Our target was a bacterial phosphopantetheine-binding protein.

Target sequence: RRALPAPDSDAYVSREYEAPQGEVEQLLAQLWAELLRVDQVGRHDNFFELGGHSLLAVTLIERMRQAGLSADVRVLFSQPTLAALGAAIGSGREVDVPVNRIVP

Starting nanobody, numbered sequentially along the chain: QVQLQESGGGLVQAGGSLRLSCAASGSLDDLLNIGWYRQAPGKEREQVAGILYTGRLLYADSVKGRFTISRDNDTVYLQMNSLKPEDTAVYYCAALLVLPGDTTTPKFYWGQGTQVTVSS

A model of the two together, with the target as the first chain:
Amino acid sequence: RRALPAPDSDAYVSREYEAPQGEVEQLLAQLWAELLRVDQVGRHDNFFELGGHSLLAVTLIERMRQAGLSADVRVLFSQPTLAALGAAIGSGREVDVPVNRIVP
Amino acid sequence: QVQLQESGGGLVQAGGSLRLSCAASGSLDDLLNIGWYRQAPGKEREQVAGILYTGRLLYADSVKGRFTISRDNDTVYLQMNSLKPEDTAVYYCAALLVLPGDTTTPKFYWGQGTQVTVSS
């Protein structure tokens, strides 16, 4: 079953597909597609409009944490687009790793 | 800590209606979502309807147009109309909150459940 503007969807809620931008959005799109059982997730797609619910949201948050991503959980519930969640992760994330800043 | 108590379940004929109530006690300051879930024998628990802390309402596709969730202070209701045998399940009220001091960690608080049985 497709999540993008399918002619047989129960609701006409269509945005042009725009691909995930950057590594964080790409990882999130993979997690969303797997959990929501949809073929493709665009950066403007809404988690709850794609069939998300609170049980899946908790699973998503755990999968994000396992991949080293975390954000204020309220962002998913207040601004539930892929891009907004990705921005909340990027704005609060330290990008350096120890190996990056040191030559032993 | 949040405690939830469901009521209003029972036996009803197909096409009938029931209204479930959920009394919540404790602090809901960090609430993300409160709503209704159900679990039928042999199936996974699924969300039926929810109210996000932003006020947005969510419904499972299988109940849209038939069920209405609402909230009045600390009580959450689920009005279930046009009931079908497939709606037979234990219905749980649940609240999802963030943990104090850690906004990255959500936690569910569950009620005990109330049985809804829809006869053909």
């Amino acid at each position: 079953r497709r999540a993008l503007p399918a002619p047989d969807s129960d609701a006409y809620v269509s945005r042009e597909y725009e691909a995930p931008q950057g590594e964080v959005e790409q990882l999130l799109a993979q997690l969303w597609a797997e959990l929501l059982r949809v073929d493709q997730v665009g950066r403007h797609d809404n988690f709850f409009e794609l069939g998300g619910h609170s049980l899946l949201a908790v699973t998503l948050i755990e999968r994000m944490r396992q991949a080293g991503l975390s954000a204020d959980v309220r962002v998913l519930f207040s601004q539930p687009t892929l891009a907004a969640l990705g921005a909340a992760i990027g704005s609060g994330r330290e990008v350096d790793v120890p190996v990056n800043r040191i030559v032993p | 800590q949040v405690q939830l108590q469901e009521s209003g379940g029972g036996l009803v004929q197909a096409g009938g209606s029931l209204r479930l109530s959920c009394a919540a006690s404790g602090s809901l300051d960090d609430l993300l979502n409160i709503g209704w879930y159900r679990q039928a024998p042999g199936k996974e628990r699924e969300q039926v309807a929810g109210i996000l802390y932003t006020g947005r309402l969510l419904y499972a596709d299988s109940v849209k147009g038939r069920f209405t969730i609402s909230r009045d202070n600390d009580t959450v209701y689920l009005q279930m109309n046009s009931l079908k045998p497939e709606d037979t399940a234990v219905y749980y009220c649940a609240a999802l909150l963030v943990l104090p001091g850690d906004t990255t960690t959500p936690k569910f608080y569950w009620g005990q459940g109330t049985q809804v049985t829809v006869s053909s």

Every structure and binding outcome here was predicted by computer, not measured.

## Round 1

We begin with N33→D + L58→R, which enhanced predicted binding. In the binder's CDR1, D33 kept the asparagine's hydrogen bond to target S54 and also nestled against that residue. In CDR2, R58 lay against target F48 as the leucine had. A carboxylate accepts hydrogen bonds well, and arginine suits an aromatic neighbor, so either could have helped. This design became the current lead.

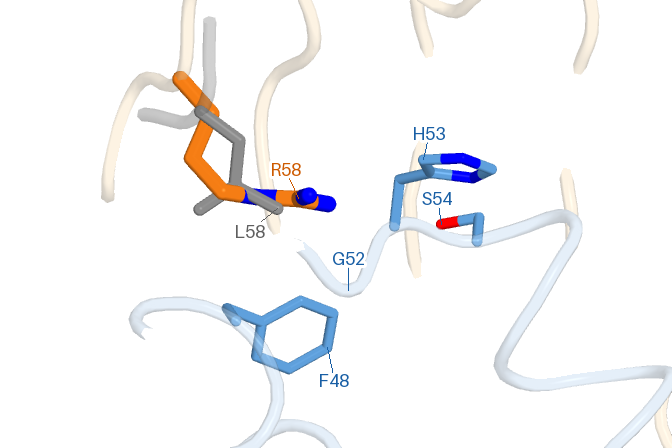
L58→R near target F48, G52, H53 and S54, with the old side chain gray, the new one orange and the target's residues blue. These views use one predicted model apiece and draw its polar contacts as dashes; the text follows the consensus of the predictions, so the two can differ.

## Round 2

Relative to the current lead, D33→G + P106→I greatly weakened the predicted association. The complex could not be modelled reliably. Glycine removed the side chain that bonded to target S54, while isoleucine added bulk where CDR3's proline had met target V58, I61 and V73. We could not tell which mattered more.

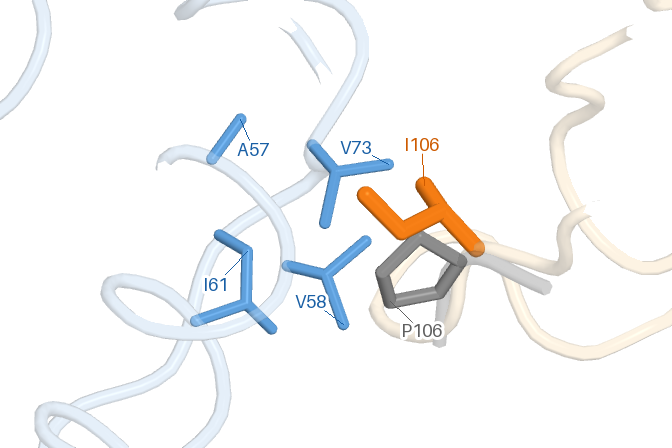
P106→I beside target A57, V58, I61 and V73.

## Round 3

L52→N + Y53→F + L96→I seemed to hurt predicted binding. In CDR2, N52 traded a nonpolar contact with target F77 for a hydrogen bond to its backbone, and F53 reached beyond F77 to target R74 and S78. In CDR3, I96 touched target S54 and V58 but lost F77. Perhaps the new contacts could not replace the leucines against that ring.

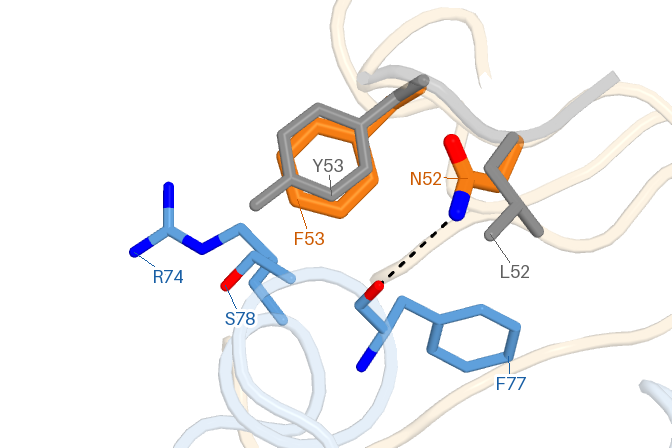
Y53→F + L52→N near target R74, F77 and S78.

## Round 4

Following Y53→F + L96→V, the complex showed impaired binding in the prediction. Binder F53 met target F77 and S78, but the shorter V96 lost target V58 and F77 and only grazed S54. Lost reach was a plausible cause, although this round and the previous one also shared Y53→F.

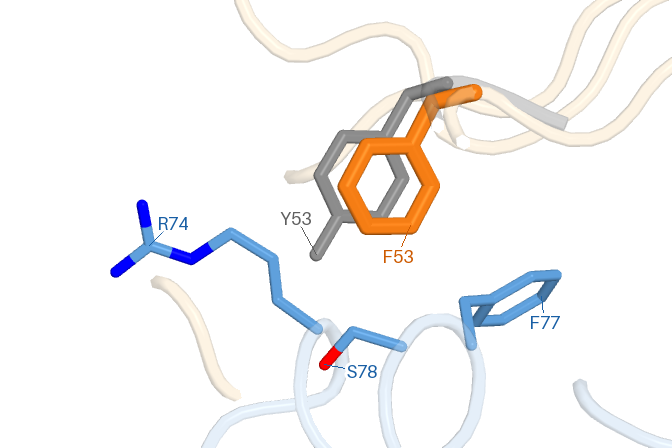
Y53→F beside target R74, F77 and S78.

## Round 5

When T104→G + F108→R was applied, predicted binding went down sharply, leaving no dependable structure. In CDR3, T104 had rested on target S70 and A71, with a backbone hydrogen bond to R65, and F108 had covered target S54, L55 and V58. Glycine may have loosened the loop, and arginine would have brought charge to a largely nonpolar patch.

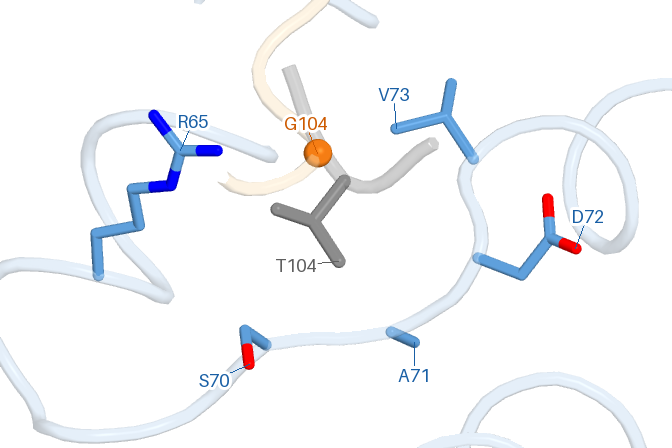
T104→G near target R65, S70 and A71, with the variant laid onto the earlier design's pose.

## Round 6

Next came T104→N + P106→Y + F108→Y, which severely diminished predicted binding. Again, no placement of the binder was trustworthy. All three CDR3 side chains became larger or more polar, and a tyrosine might have crowded the space the proline had occupied among target V58, I61 and V73.

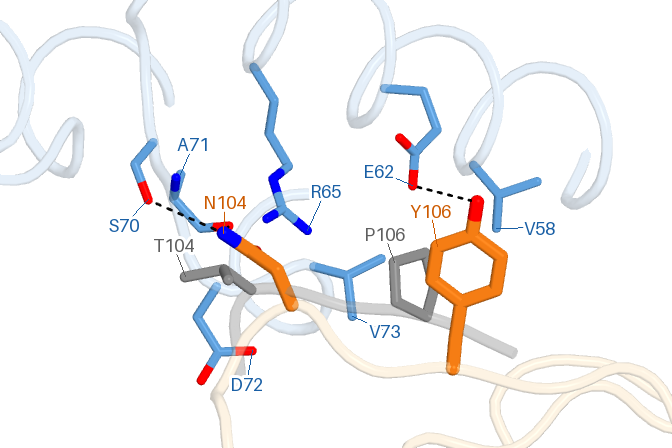
T104→N + P106→Y near target V58, R65, S70, A71 and V73.

## Round 7

Compared with the current lead, L32→T + F108→S weakened the modelled association by a wide margin. In CDR1, T32 kept target F77 but let go of R74. Binder S108 only brushed target V58, where the phenylalanine had spanned S54, L55 and V58. Both small polar replacements probably buried too little surface.

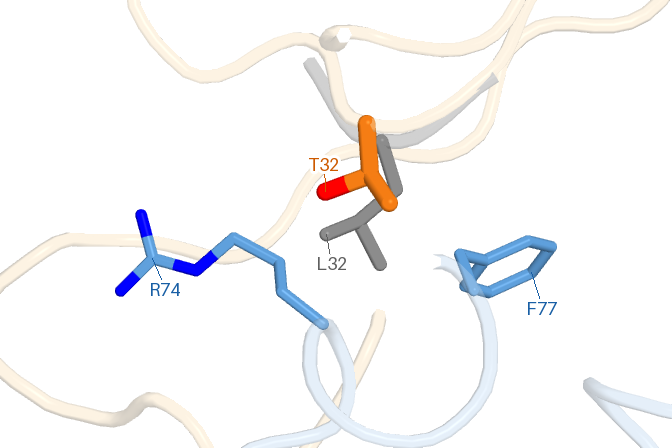
L32→T beside target R74 and F77, with the old binder laid onto the new pose.

## Round 8

L52→D + L96→Q appeared to hurt computed binding badly. Binder D52 still touched target F77, but now set a charged residue against a greasy ring. Binder Q96 kept target V58 and lost F77. New hydrogen bonds formed elsewhere, including one from binder R56 to the backbone of target F77, yet they apparently could not compensate.

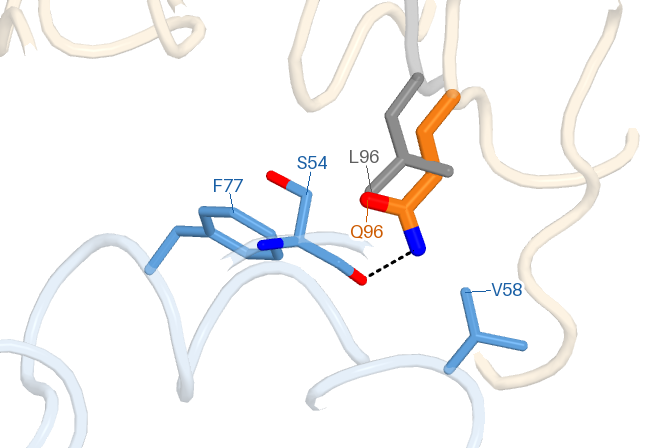
L96→Q near target S54, V58 and F77.

## Round 9

After L32→D + T103→A + F108→H, modelled binding was heavily impaired, and the binder found no credible position. Aspartate and histidine brought polarity to nonpolar contacts with target F77, L55 and V58. Binder T103 had paired backbone to backbone with target V73, which alanine could in principle also do, so its part was unclear.

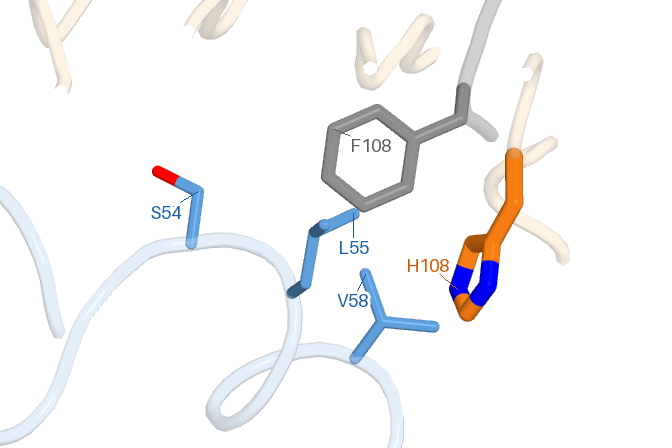
F108→H beside target S54, L55 and V58.

## Round 10

With D30→N + T105→D + F108→L in place, predicted binding went up. Binder position 30 made no steady contact before or after. Binder D105 gave up the threonine's hydrogen bond to target R65 and only skimmed it, though their charges were complementary. Binder L108 kept target L55 and V58 while releasing S54.

Meanwhile, the binder's framework Y37 gained hydrogen bonds to target H53 and the backbone of S54 and L55. The smaller leucine may have let it settle in, but no change was tested alone. All three were carried into the current lead.

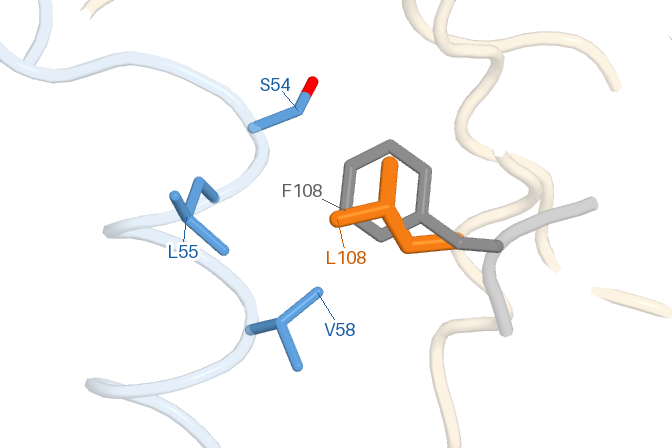
F108→L beside target S54, L55 and V58.

## Round 11

We turn to L32→F + L96→E, which drastically diminished expected binding and yielded no reliable complex. Both binder leucines had touched target F77. Phenylalanine may have been too bulky there, and burying a glutamate near that ring would probably have been costly.

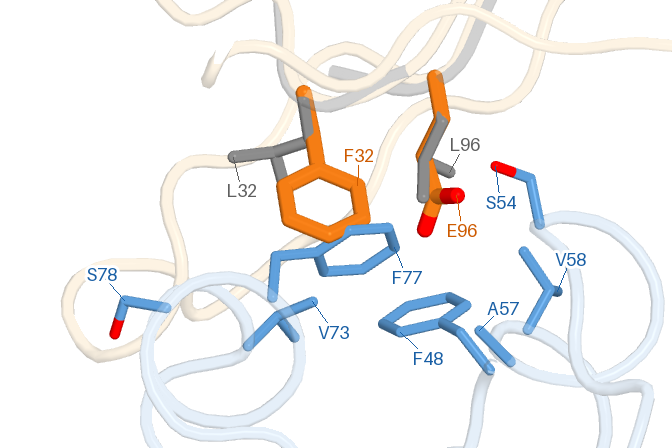
L32→F + L96→E near target S54, V58, V73 and F77, with the variant laid onto the earlier design's pose.

## Round 12

Against the current lead, D33→Y + R58→H + L108→I markedly weakened the predicted association. Binder Y33 and H58 still touched target S54 and F48, respectively, but lost the hydrogen bonds to the serine and to the phenylalanine's backbone. Binder I108 hardly reached target L55 and V58. Each change thinned an existing interaction, so the blame could have been shared.

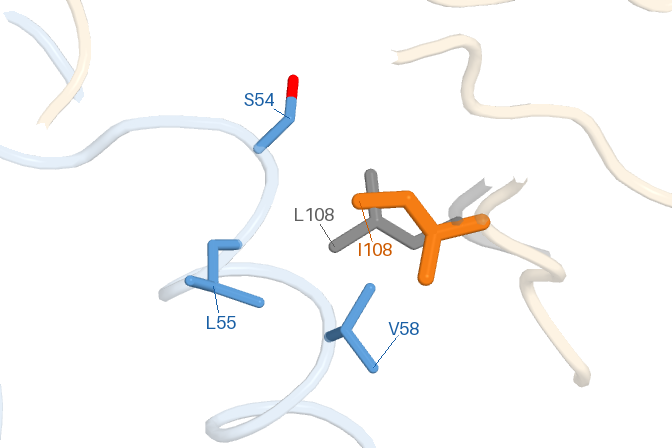
L108→I beside target S54, L55 and V58.

## Round 13

Y53→T + P106→V seemed to help predicted binding. Binder T53 only grazed target F77, whereas the tyrosine had leaned on F77 and S78. Binder V106 met the same target residues as the proline: V58, I61 and V73. Elsewhere, binder L32 regained target R74. Valine may have fitted that nonpolar site more snugly, but the contacts did not really explain the gain. Both changes joined the current lead.

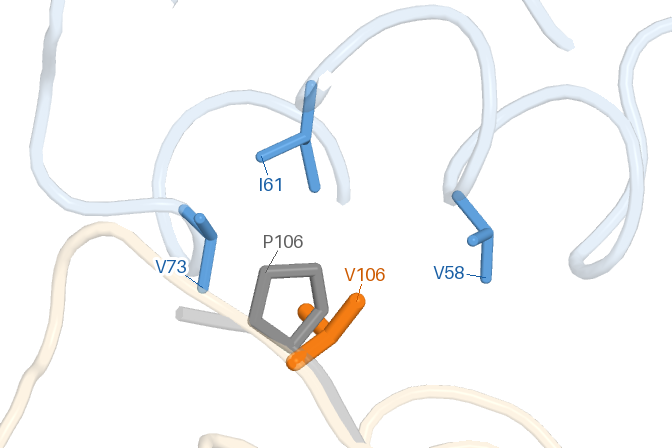
P106→V beside target V58, I61 and V73.

## Round 14

Following D33→A + D105→S + L108→F, the complex showed much poorer computed binding. Binder A33 lost the hydrogen bond to target S54, and S105 lost the salt bridge that D105 had by now formed with target R65. Binder F108 recovered target S54, but binder Y37 lost its bonds to the backbone of target S54 and L55. That echoed round 10, suggesting that the ring hindered Y37.

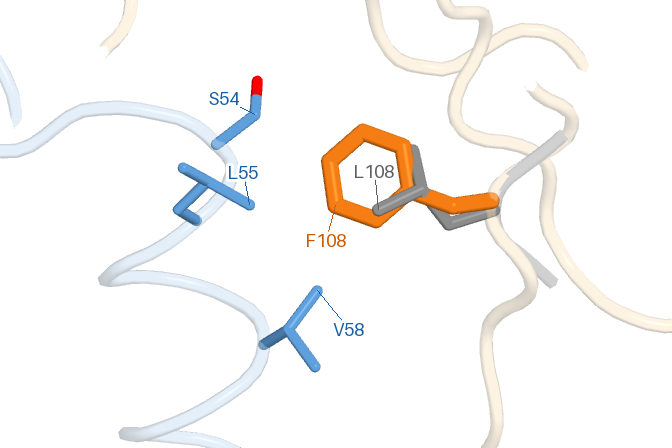
L108→F near target S54, L55 and V58, with the old binder laid onto the new pose.

## Round 15

Once T104→S + L108→I was applied, expected binding went down. Lacking threonine's methyl group, binder S104 made only glancing contact with target S70, A71 and nearby residues. Binder I108 slipped off target V58 and scarcely touched L55. As in round 12, isoleucine's branching close to the backbone seemed a poorer fit than leucine's shape.

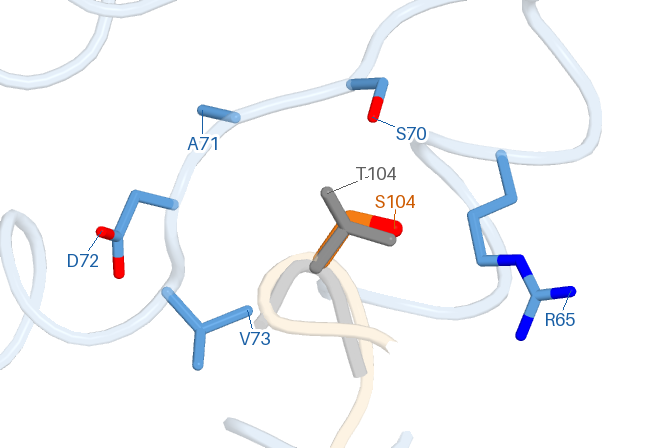
T104→S near target R65, S70, A71 and V73.

## Round 16

Here we examined T103→K + T104→L, which diminished predicted binding. Binder K103 preserved the backbone pairing with target V73 and touched D72, but brought its positive charge close to target R74. Binder L104 lay on target S70 and A71 much as threonine had. Repulsion was a plausible cause, though the leucine could not be cleared.

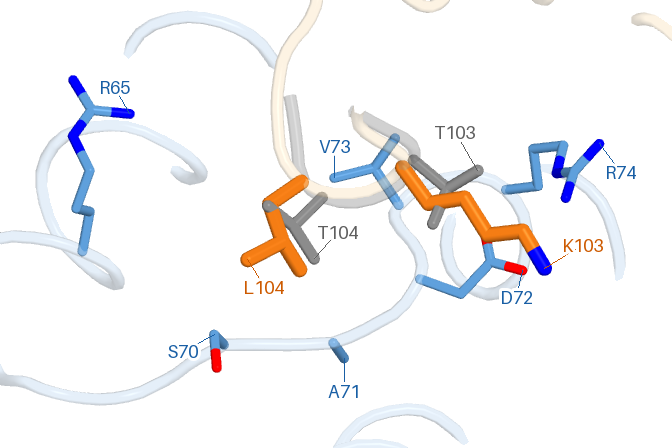
T104→L + T103→K near target S70, A71, D72, V73 and R74.

## What the predictions favored

The best design came from round 13 and carried D30→N + N33→D + Y53→T + L58→R + T105→D + P106→V + F108→L. Its interface was modelled confidently, and its predicted binding was far better than the starting nanobody's.

Final sequence: QVQLQESGGGLVQAGGSLRLSCAASGSLDNLLDIGWYRQAPGKEREQVAGILTTGRLRYADSVKGRFTISRDNDTVYLQMNSLKPEDTAVYYCAALLVLPGDTTDVKLYWGQGTQVTVSS

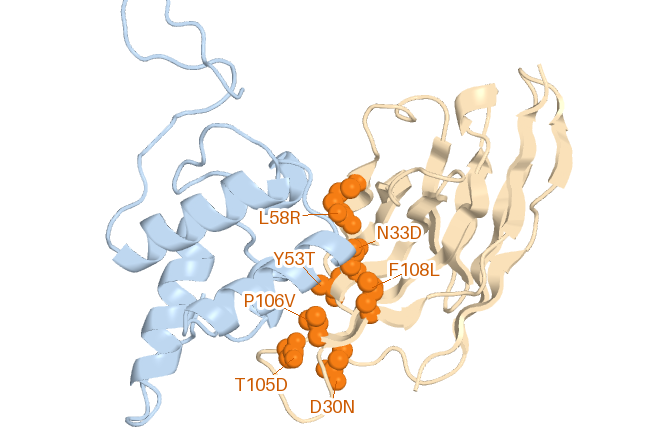
The whole final complex, with the target pale blue, the binder pale orange and the side chains that differ from the start as orange spheres.

The predictions favored moderately sized nonpolar side chains on the target's helices. Binder leucines 32, 52 and 96 surrounded target F77, V106 sat among target V58, I61 and V73, and L108 covered target L55 and V58.

Around that core, they favored well-matched polar partners: binder D33 for target S54, Y37 for the backbone of target S54 and L55, R56 for target E49, and D105 for target R65. Binder R58 lay against target F48. In CDR3, T103 paired with target V73's backbone, and T104 rested on target S70 and A71.

They disfavored designs with polar or charged replacements for those leucines, any substitute tried for D33 or T104, residues larger than valine at binder position 106, or a lysine near target R74. Because changes always came in groups, these preferences remained inferences from the combinations tried.